# Editing a nanobody against a CsbD family protein

The target is a CsbD family protein from Chloroflexota.

Target sequence: MADHSLRDRIQGDWKQLSGSVHHEWSKLTRDDVGQIKGNVEILAGKIQERYSVTEAEASKQIEQWISTFQAYKAKQTNSDPSSES

Starting nanobody, numbered sequentially along the chain: QVQLVESGGGLVQPGGSLRLSCVDSRSLIAGSTSNWYRQAPGKERELVAALTILGNTYYADSVKGRFTISRDNAKNTVYLQMRDLKPEDTAVYYCNLRPIDDNAPDPWGQGTQVTVSS

Here is the predicted structure of the unmutated complex.
């Protein structure tokens, strides 16, 4: 089961994240993605179903994916086109 | 906004190997799905390999078992290791990134020519 932090991070950023779910997990259909609505347990369930993986593996993938998004988002805000750092 | 520079192509004999490199000047590889495409003369550009953010891979059937996609986030570089090259692999190879927030398509770079001939 995902912790509080993971659940909150997915819900808070779902609008941005939902567009990339299909690219990361290509077996998830657009309908699958639409059913998730930021619910990490539903996302994990769809991954388990479509990829035939354990809940632990699905949760691990989601945690790694969200951590990457947050690092990317932080880097994007610090890389303003008018800024050099 | 994204600048990708492909390199590592060349002329090689059938059965030979090449490693292509793709350097991203904006350091976006860690947060992106990385793709390699190729385009042979008179044909459509086709997806050859992909490496997702989590490290899952895709390969076109024609290259499966012969090509390996990888990345080095510290060097902002994506690689395509090509082994057992065949004449039908002759093409211009392009890399492409799809960022995790999926907001903008990457512009195509110049590509790198791979020619396999005896």
């Amino acid at each position: 089961m995902a912790d509080h932090s993971l659940r909150d991070r997915i819900q808070g950023d779902w609008k941005q994240l939902s567009g990339s779910v299909h690219h990361e997990w290509s077996k998830l259909t657009r309908d699958d993605v639409g059913q998730i609505k930021g619910n990490v347990e539903i996302l994990a369930g769809k991954i388990q179903e479509r990829y035939s993986v354990t809940e632990a593996e699905a949760s691990k993938q989601i945690e790694q994916w969200i951590s990457t998004f947050q690092a990317y988002k932080a880097k994007q805000t610090n890389s303003d086109p008018s800024s050099e750092s | 906004q994204v600048q990708l520079v492909e390199s590592g192509g060349g002329l090689v004999q059938p059965g030979g190997s090449l490693r292509l490199s793709c350097v991203d000047s904006r350091s976006l590889i860690a947060g992106s799905t990385s793709n390699w495409y190729r385009q042979a003369p008179g044909k459509e550009r086709e997806l050859v390999a992909a490496l997702t953010i989590l490290g899952n891979t895709y390969y076109a059937d024609s290259v499966k078992g012969r090509f390996t996609i990888s990345r080095d986030n510290a060097k902002n570089t994506v690689y395509l290791q090509m082994r057992d090259l065949k004449p039908e692999d002759t093409a211009v190879y392009y890399c492409n990134l799809r960022p995790i927030d999926d907001n903008a398509p990457d512009p195509w770079g110049q590509g790198t020519q791979v020619t396999v001939s005896s």

Every structure and binding outcome here comes from a model rather than a measurement.

## R98M/P99M

The R98M/P99M design seems to have lower predicted affinity than the starting nanobody, which serves as the baseline. In the binder's CDR3, Arg98 rests against target His23 and Pro99 against target Tyr72. With two methionines there, no reliable binding arrangement emerges. Losing either arginine's polar head or proline's rigidity could be responsible, and both edits are dropped.

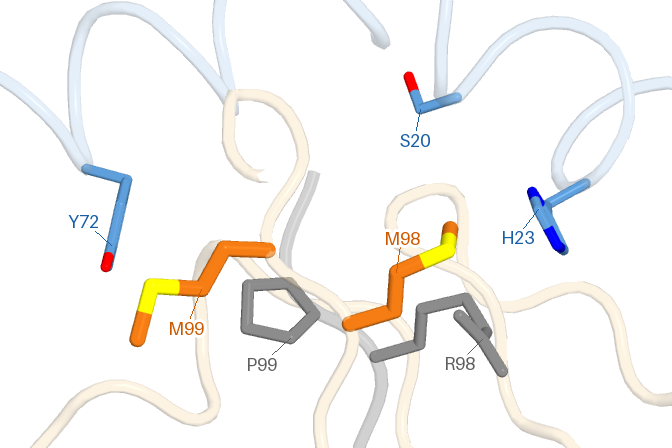
R98M/P99M is shown with target Ser20, His23 and Tyr72, with old side chains in gray, new ones in orange and target residues in blue. These views use one predicted model apiece and draw its polar contacts as dashes; some don't hold up in repeat predictions, and the text doesn't count them.

## N56K/D101G

As far as predicted binding goes, N56K/D101G is beneficial. In CDR2, Asn56 only grazes target Glu24, whereas the longer, positive Lys56 forms a salt bridge with it, lies against target Tyr51 and hydrogen-bonds to target Gln61.

In CDR3, Asp101's hydrogen bond and packing with target Tyr72 give way to a backbone hydrogen bond between Gly101 and target Ser20. Binder Ile100 loses its own bond to that serine, while binder Leu54 and Asp102 lose their packing against target Trp25 and Gly19, respectively. Charge pairing and a more pliable loop may both outweigh these losses. The design becomes the baseline.

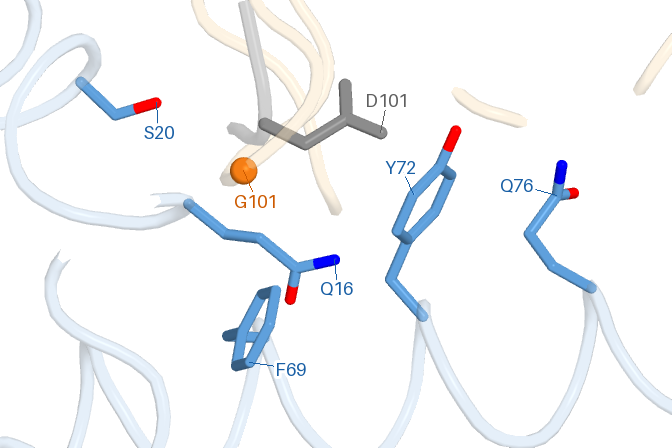
D101G is shown with target Gln16, Ser20, Phe69, Tyr72 and Gln76.

## L54F

Against the baseline, L54F is predicted to make a far poorer binder. Leu54 in CDR2 makes a backbone hydrogen bond to target Glu24 and nestles among target Glu24, Gln61, Gln64 and Trp65. With phenylalanine, the nanobody cannot be placed with confidence. Both side chains are hydrophobic, so the site probably selects for shape and accommodates a rigid ring poorly. Leucine stays.

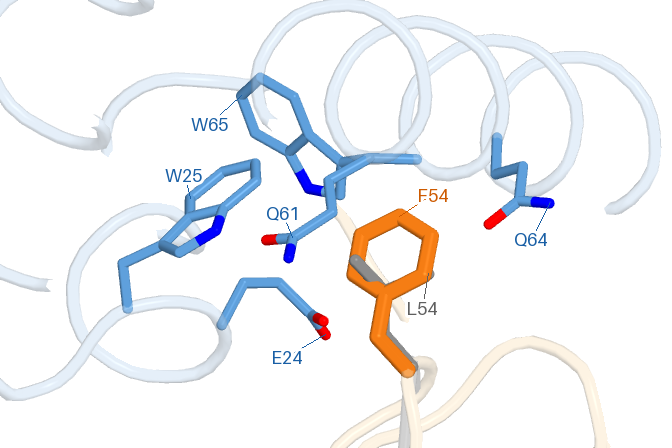
L54F is shown with target Glu24, Trp25, Gln61, Gln64 and Trp65.

## D102R

The prediction flags D102R as a possible affinity gain. Asp102 in CDR3 only brushes target Ser20 and Tyr72, while Arg102 settles against target Gln76, although binder Pro99 loses its packing with target Tyr72. No salt bridge appears, so arginine's reach may matter as much as its charge. The edit joins the baseline.

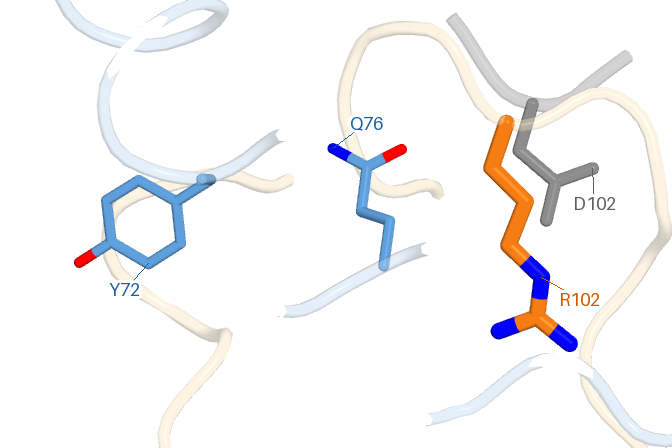
D102R is shown with target Tyr72 and Gln76.

## G31R/T33V

The modelled interface of G31R/T33V is likely about as good as the baseline's. Both CDR1 positions start with only faint contact. Arg31 now leans on target Tyr72, Val33 meets target His23, and binder Leu54 gains packing against target Trp65. However, Arg31 also brings its positive charge near target Lys75, and repulsion may cancel the benefit. Neither edit is kept.

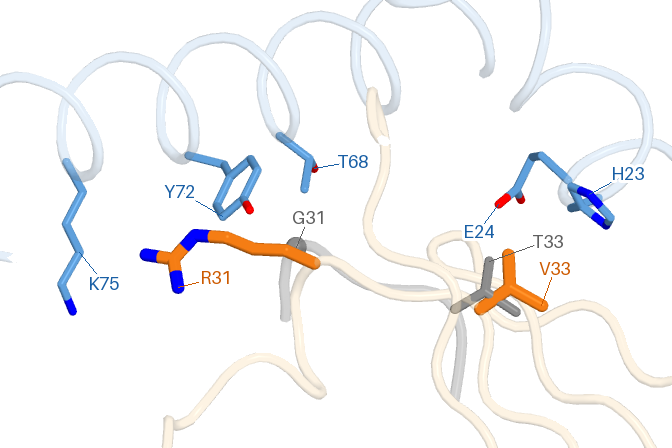
G31R/T33V is shown with target His23, Glu24, Thr68, Tyr72 and Lys75.

## G31A/I53R/L54I

Introducing G31A/I53R/L54I is expected to lower binding sharply. In the baseline, binder Ile53 and Leu54 both make backbone hydrogen bonds to target Glu24, and Ile53 also covers target Thr68. The edited design yields no dependable complex. A new charge beside a differently branched side chain plausibly disturbs this CDR2 segment, though the methyl group added at binder position 31 could contribute. The baseline stands.

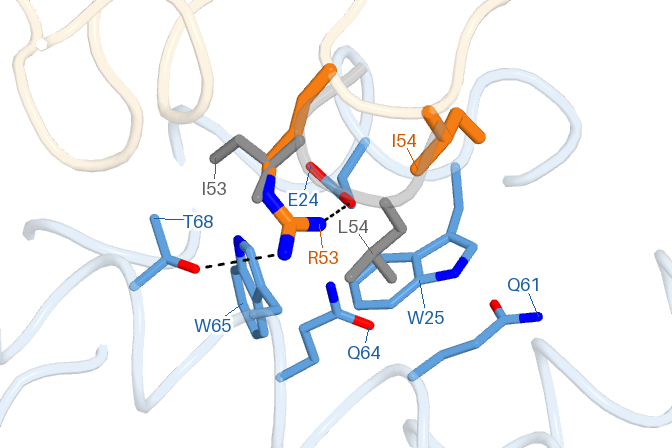
I53R/L54I is shown with target Glu24, Trp25, Gln61, Gln64, Trp65 and Thr68.

## I53R/R102K

The computed affinity of I53R/R102K appears far lower than the baseline's. Binder Ile53 and Arg102 ordinarily touch target Thr68 and Gln76, respectively, but the edited nanobody has no clear placement. R102K preserves charge, whereas I53R replaces a compact hydrophobic group with a long, charged one. I53R is the likelier cause, although it is not tested alone. Both edits are discarded.

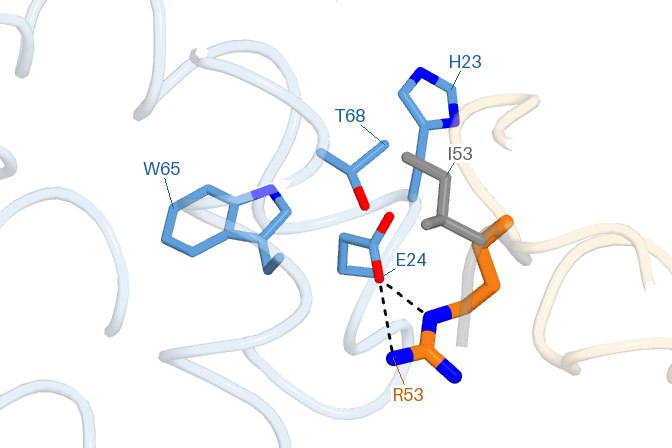
I53R is shown with target His23, Glu24, Trp65 and Thr68.

## T52P

For predicted binding, T52P is strongly detrimental. Thr52 in CDR2 both touches target Glu24 and hydrogen-bonds to it. Proline keeps the packing but has neither a hydroxyl nor a backbone NH to donate, and the bond disappears. Binder Lys56 also loses its salt bridge to target Glu24 and its hydrogen bond to target Gln61, which suggests that Thr52 helps organize the loop's polar contacts. Threonine is retained.

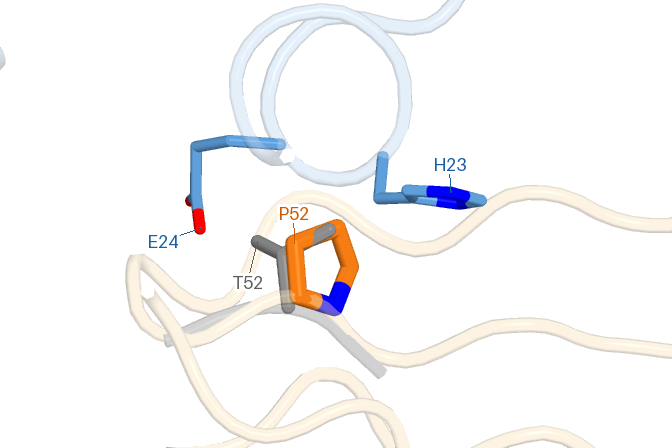
T52P is shown with target His23 and Glu24.

## A30M/G101S

Relative to the baseline, A30M/G101S is predicted to leave a much weaker binder. Ala30 in CDR1 lies at the fringe of target Thr68 and Tyr72, and Gly101 in CDR3 makes the backbone bond to target Ser20. With both enlarged, no convincing complex forms. Methionine may crowd the edge, or serine may disfavor a backbone shape open to glycine. Neither edit goes forward.

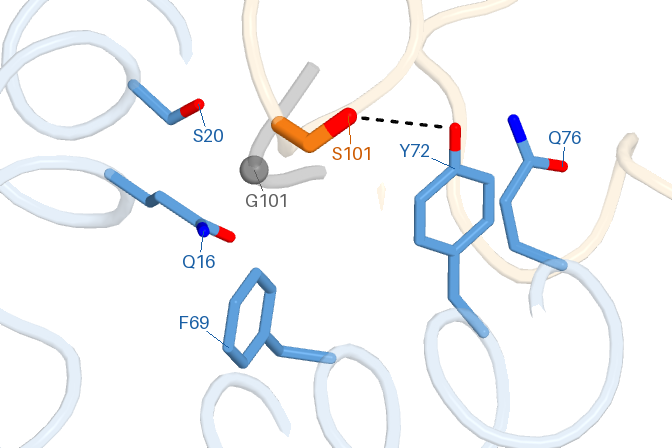
G101S is shown with target Gln16, Ser20, Phe69, Tyr72 and Gln76.

## P99S/I100V

P99S/I100V is flagged for a large predicted loss of affinity. Binder Pro99 now has little contact, but its neighbor Ile100 fills a largely hydrophobic patch formed by target Leu17, Trp65, Thr68 and Phe69. The edited design's position on the target is uncertain. Valine, one carbon smaller, may underfill the patch, while serine may loosen the loop that presents it. The baseline is unchanged.

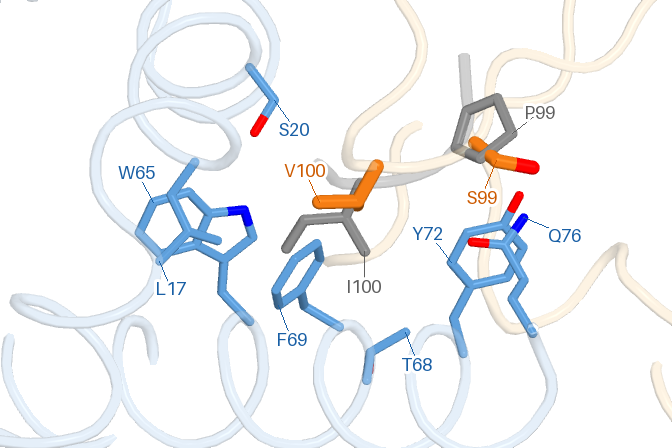
P99S/I100V is shown with target Leu17, Ser20, Trp65, Thr68, Phe69, Tyr72 and Gln76.

## L28N/I53S/K56S

The computed interface for L28N/I53S/K56S is likely far worse than the baseline's. The edits remove the hydrophobic side chains that binder Leu28 and Ile53 lay against target Tyr72 and Thr68, along with the Lys56 charge that pairs with target Glu24. No trustworthy arrangement remains. Small polar residues probably cannot replace these interactions, but the loss cannot be assigned to one edit. All are dropped.

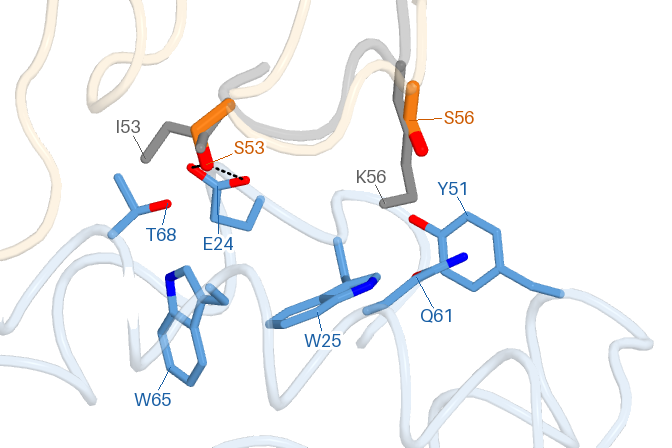
I53S/K56S is shown with target Glu24, Trp25, Tyr51, Gln61, Trp65 and Thr68.

## P99V

Introducing P99V is expected to leave binding essentially intact. Binder Pro99 skims target Ser20 and Gln76, and Val99 skims only the serine. CDR3 therefore seems not to require proline's ring when a compact, branched residue replaces it. With no clear gain, the baseline keeps proline.

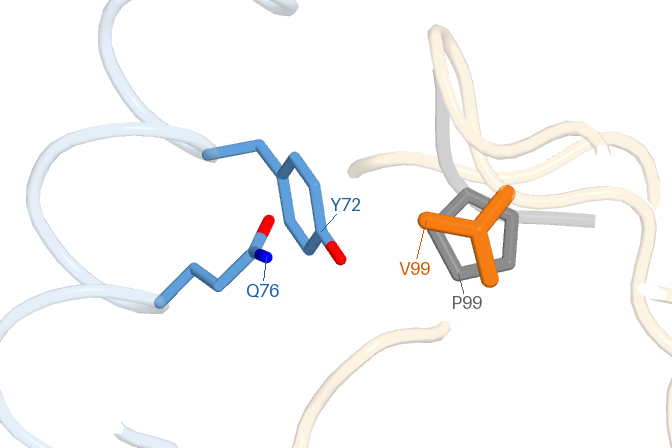
P99V is shown with target Tyr72 and Gln76.

## G31Y/Y58K/P99V

The G31Y/Y58K/P99V design seems to have higher predicted affinity than the baseline. Where binder Gly31 scarcely reaches the target, Tyr31 spreads across target Thr68, Ala71, Tyr72 and Lys75, along one face of a helix. Binder Val99 now packs against target Tyr72. In CDR2, Lys58 lightly touches target Ser26, whereas Tyr58 has no steady contact.

Since P99V alone is neutral, the tyrosine is an attractive explanation: it supplies a broad surface without the charge that Arg31 places near target Lys75. Its effect is not isolated, however, and all three edits enter the baseline together.

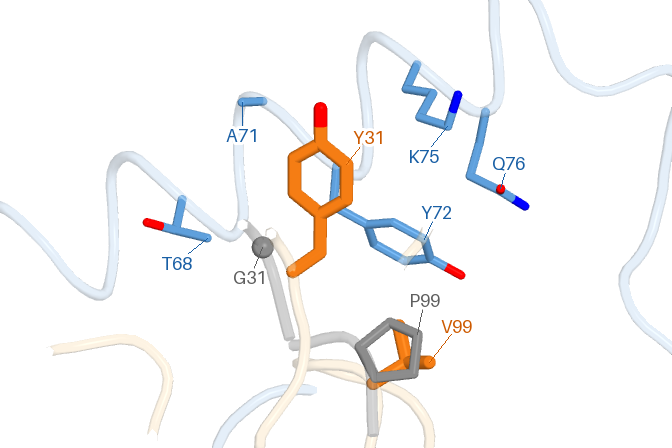
G31Y/P99V is shown with target Thr68, Ala71, Tyr72, Lys75 and Gln76.

## R26G

As far as modelled binding goes, R26G is about neutral. Whether arginine or glycine, this CDR1 residue makes only glancing contact with target Lys75, so its side chain appears to contribute little. The baseline retains Arg26.

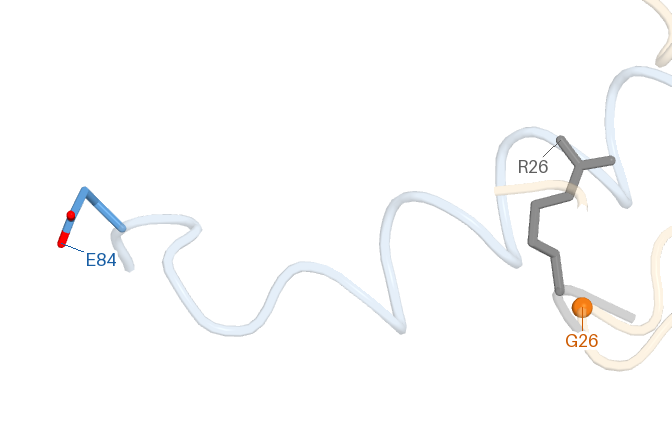
R26G is shown with target Glu84.

## Y31T/T52R

Against the baseline, Y31T/T52R is predicted to give a far poorer binder. Binder Thr31 still meets target Thr68 and Tyr72 but loses tyrosine's reach to Ala71 and Lys75. Binder Arg52 hydrogen-bonds to target Ser26 and the backbone of target His23, yet gives up threonine's bond to target Glu24. As with T52P, binder Lys56 loses its salt bridge and hydrogen bond. The new bonds apparently cannot repay the combined losses, and both edits are dropped.

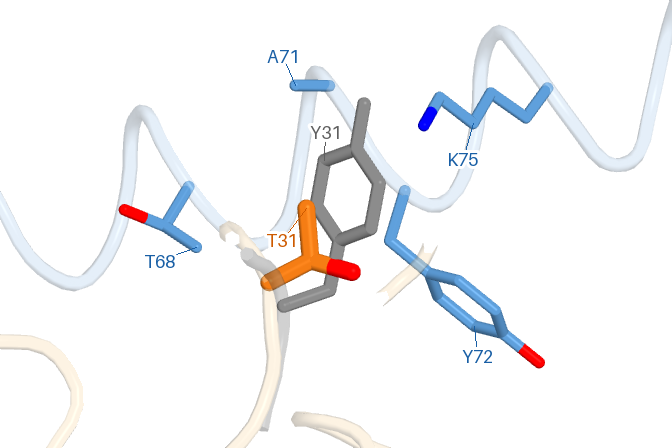
Y31T is shown with target Thr68, Ala71, Tyr72 and Lys75.

## Y31W/L54V/I100F

The prediction flags Y31W/L54V/I100F for a large affinity loss. All three loops change at well-packed sites: binder Tyr31 along the target helix, Leu54 beside target Gln61 and Gln64, and Ile100 against target Leu17, Trp65 and Phe69. No reliable complex results, so there are no new contacts to explain the loss. The larger rings may crowd their sites while valine leaves a gap. The baseline holds.

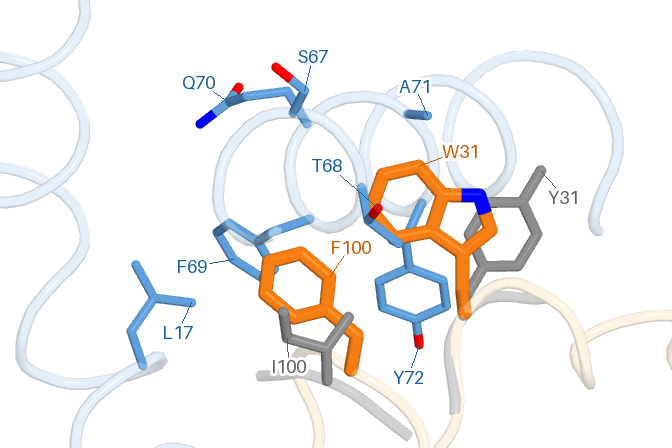
Y31W/I100F is laid onto the earlier design's pose and shown with target Leu17, Ser67, Thr68, Phe69, Gln70, Ala71 and Tyr72.

## Y31P/L54I/K58L

The modelled interface of Y31P/L54I/K58L is likely much worse than the baseline's. Binder Ile54 reproduces leucine's contacts, and Leu58, like lysine, only grazes target Ser26. The larger visible change is in CDR1, where Pro31 retains only target Thr68 and Tyr72. Binder Leu28 loses target Tyr72 and Lys75, although binder Ala30 picks up Tyr72. Proline may be reshaping this loop, but binder Lys56 also loses its bond to target Gln61, so the CDR2 edits may share responsibility. None is kept.

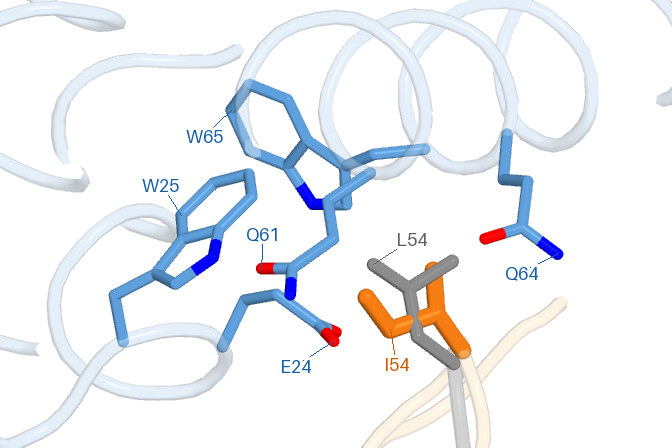
L54I is shown with target Glu24, Trp25, Gln61, Gln64 and Trp65.

## G31Y/N56K/Y58K/P99V/D101G/D102R

The best design overall carries these six edits. It is predicted to bind far better than the starting nanobody, and its interface is modelled with confidence.

Final sequence: QVQLVESGGGLVQPGGSLRLSCVDSRSLIAYSTSNWYRQAPGKERELVAALTILGKTKYADSVKGRFTISRDNAKNTVYLQMRDLKPEDTAVYYCNLRVIGRNAPDPWGQGTQVTVSS

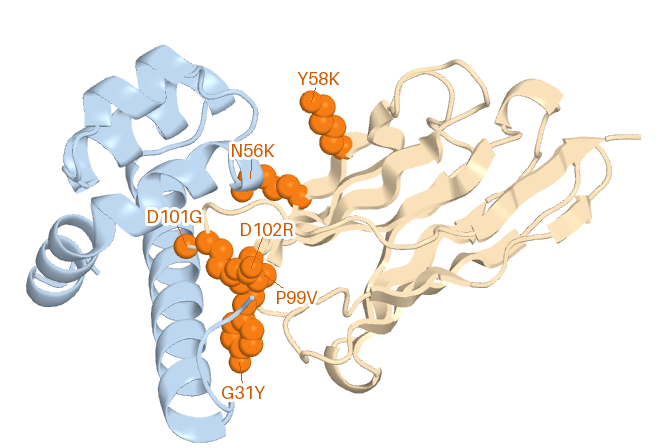
The whole final complex is shown with the target in pale blue, the binder in pale orange and the side chains that differ from the start as orange spheres.

The predictions favor a CDR2 organized around target Glu24, with a hydrogen bond from binder Thr52, backbone bonds from Ile53 and Leu54, and a long positive side chain at position 56. They also favor closely fitted aliphatic residues: binder Ile53 on target Thr68, Leu54 beside target Trp65, and Ile100 against target Leu17, Trp65 and Phe69.

Around target Tyr72, the favored binder offers hydrophobic Leu28, a broad uncharged ring at position 31, compact Val99 and long Arg102, which ends up against this tyrosine. Binder Arg98 packs and hydrogen-bonds with target His23, while Gly101 makes a backbone bond to target Ser20. Binder position 26 appears tolerant.

The predictions most directly disfavor proline at binder position 52 and phenylalanine at 54. Combined edits also caution against arginine at 52, charged or small polar residues at 53, resizing Ile100, adding a side chain at 101, and trading Tyr31 for a residue that covers less of the target helix.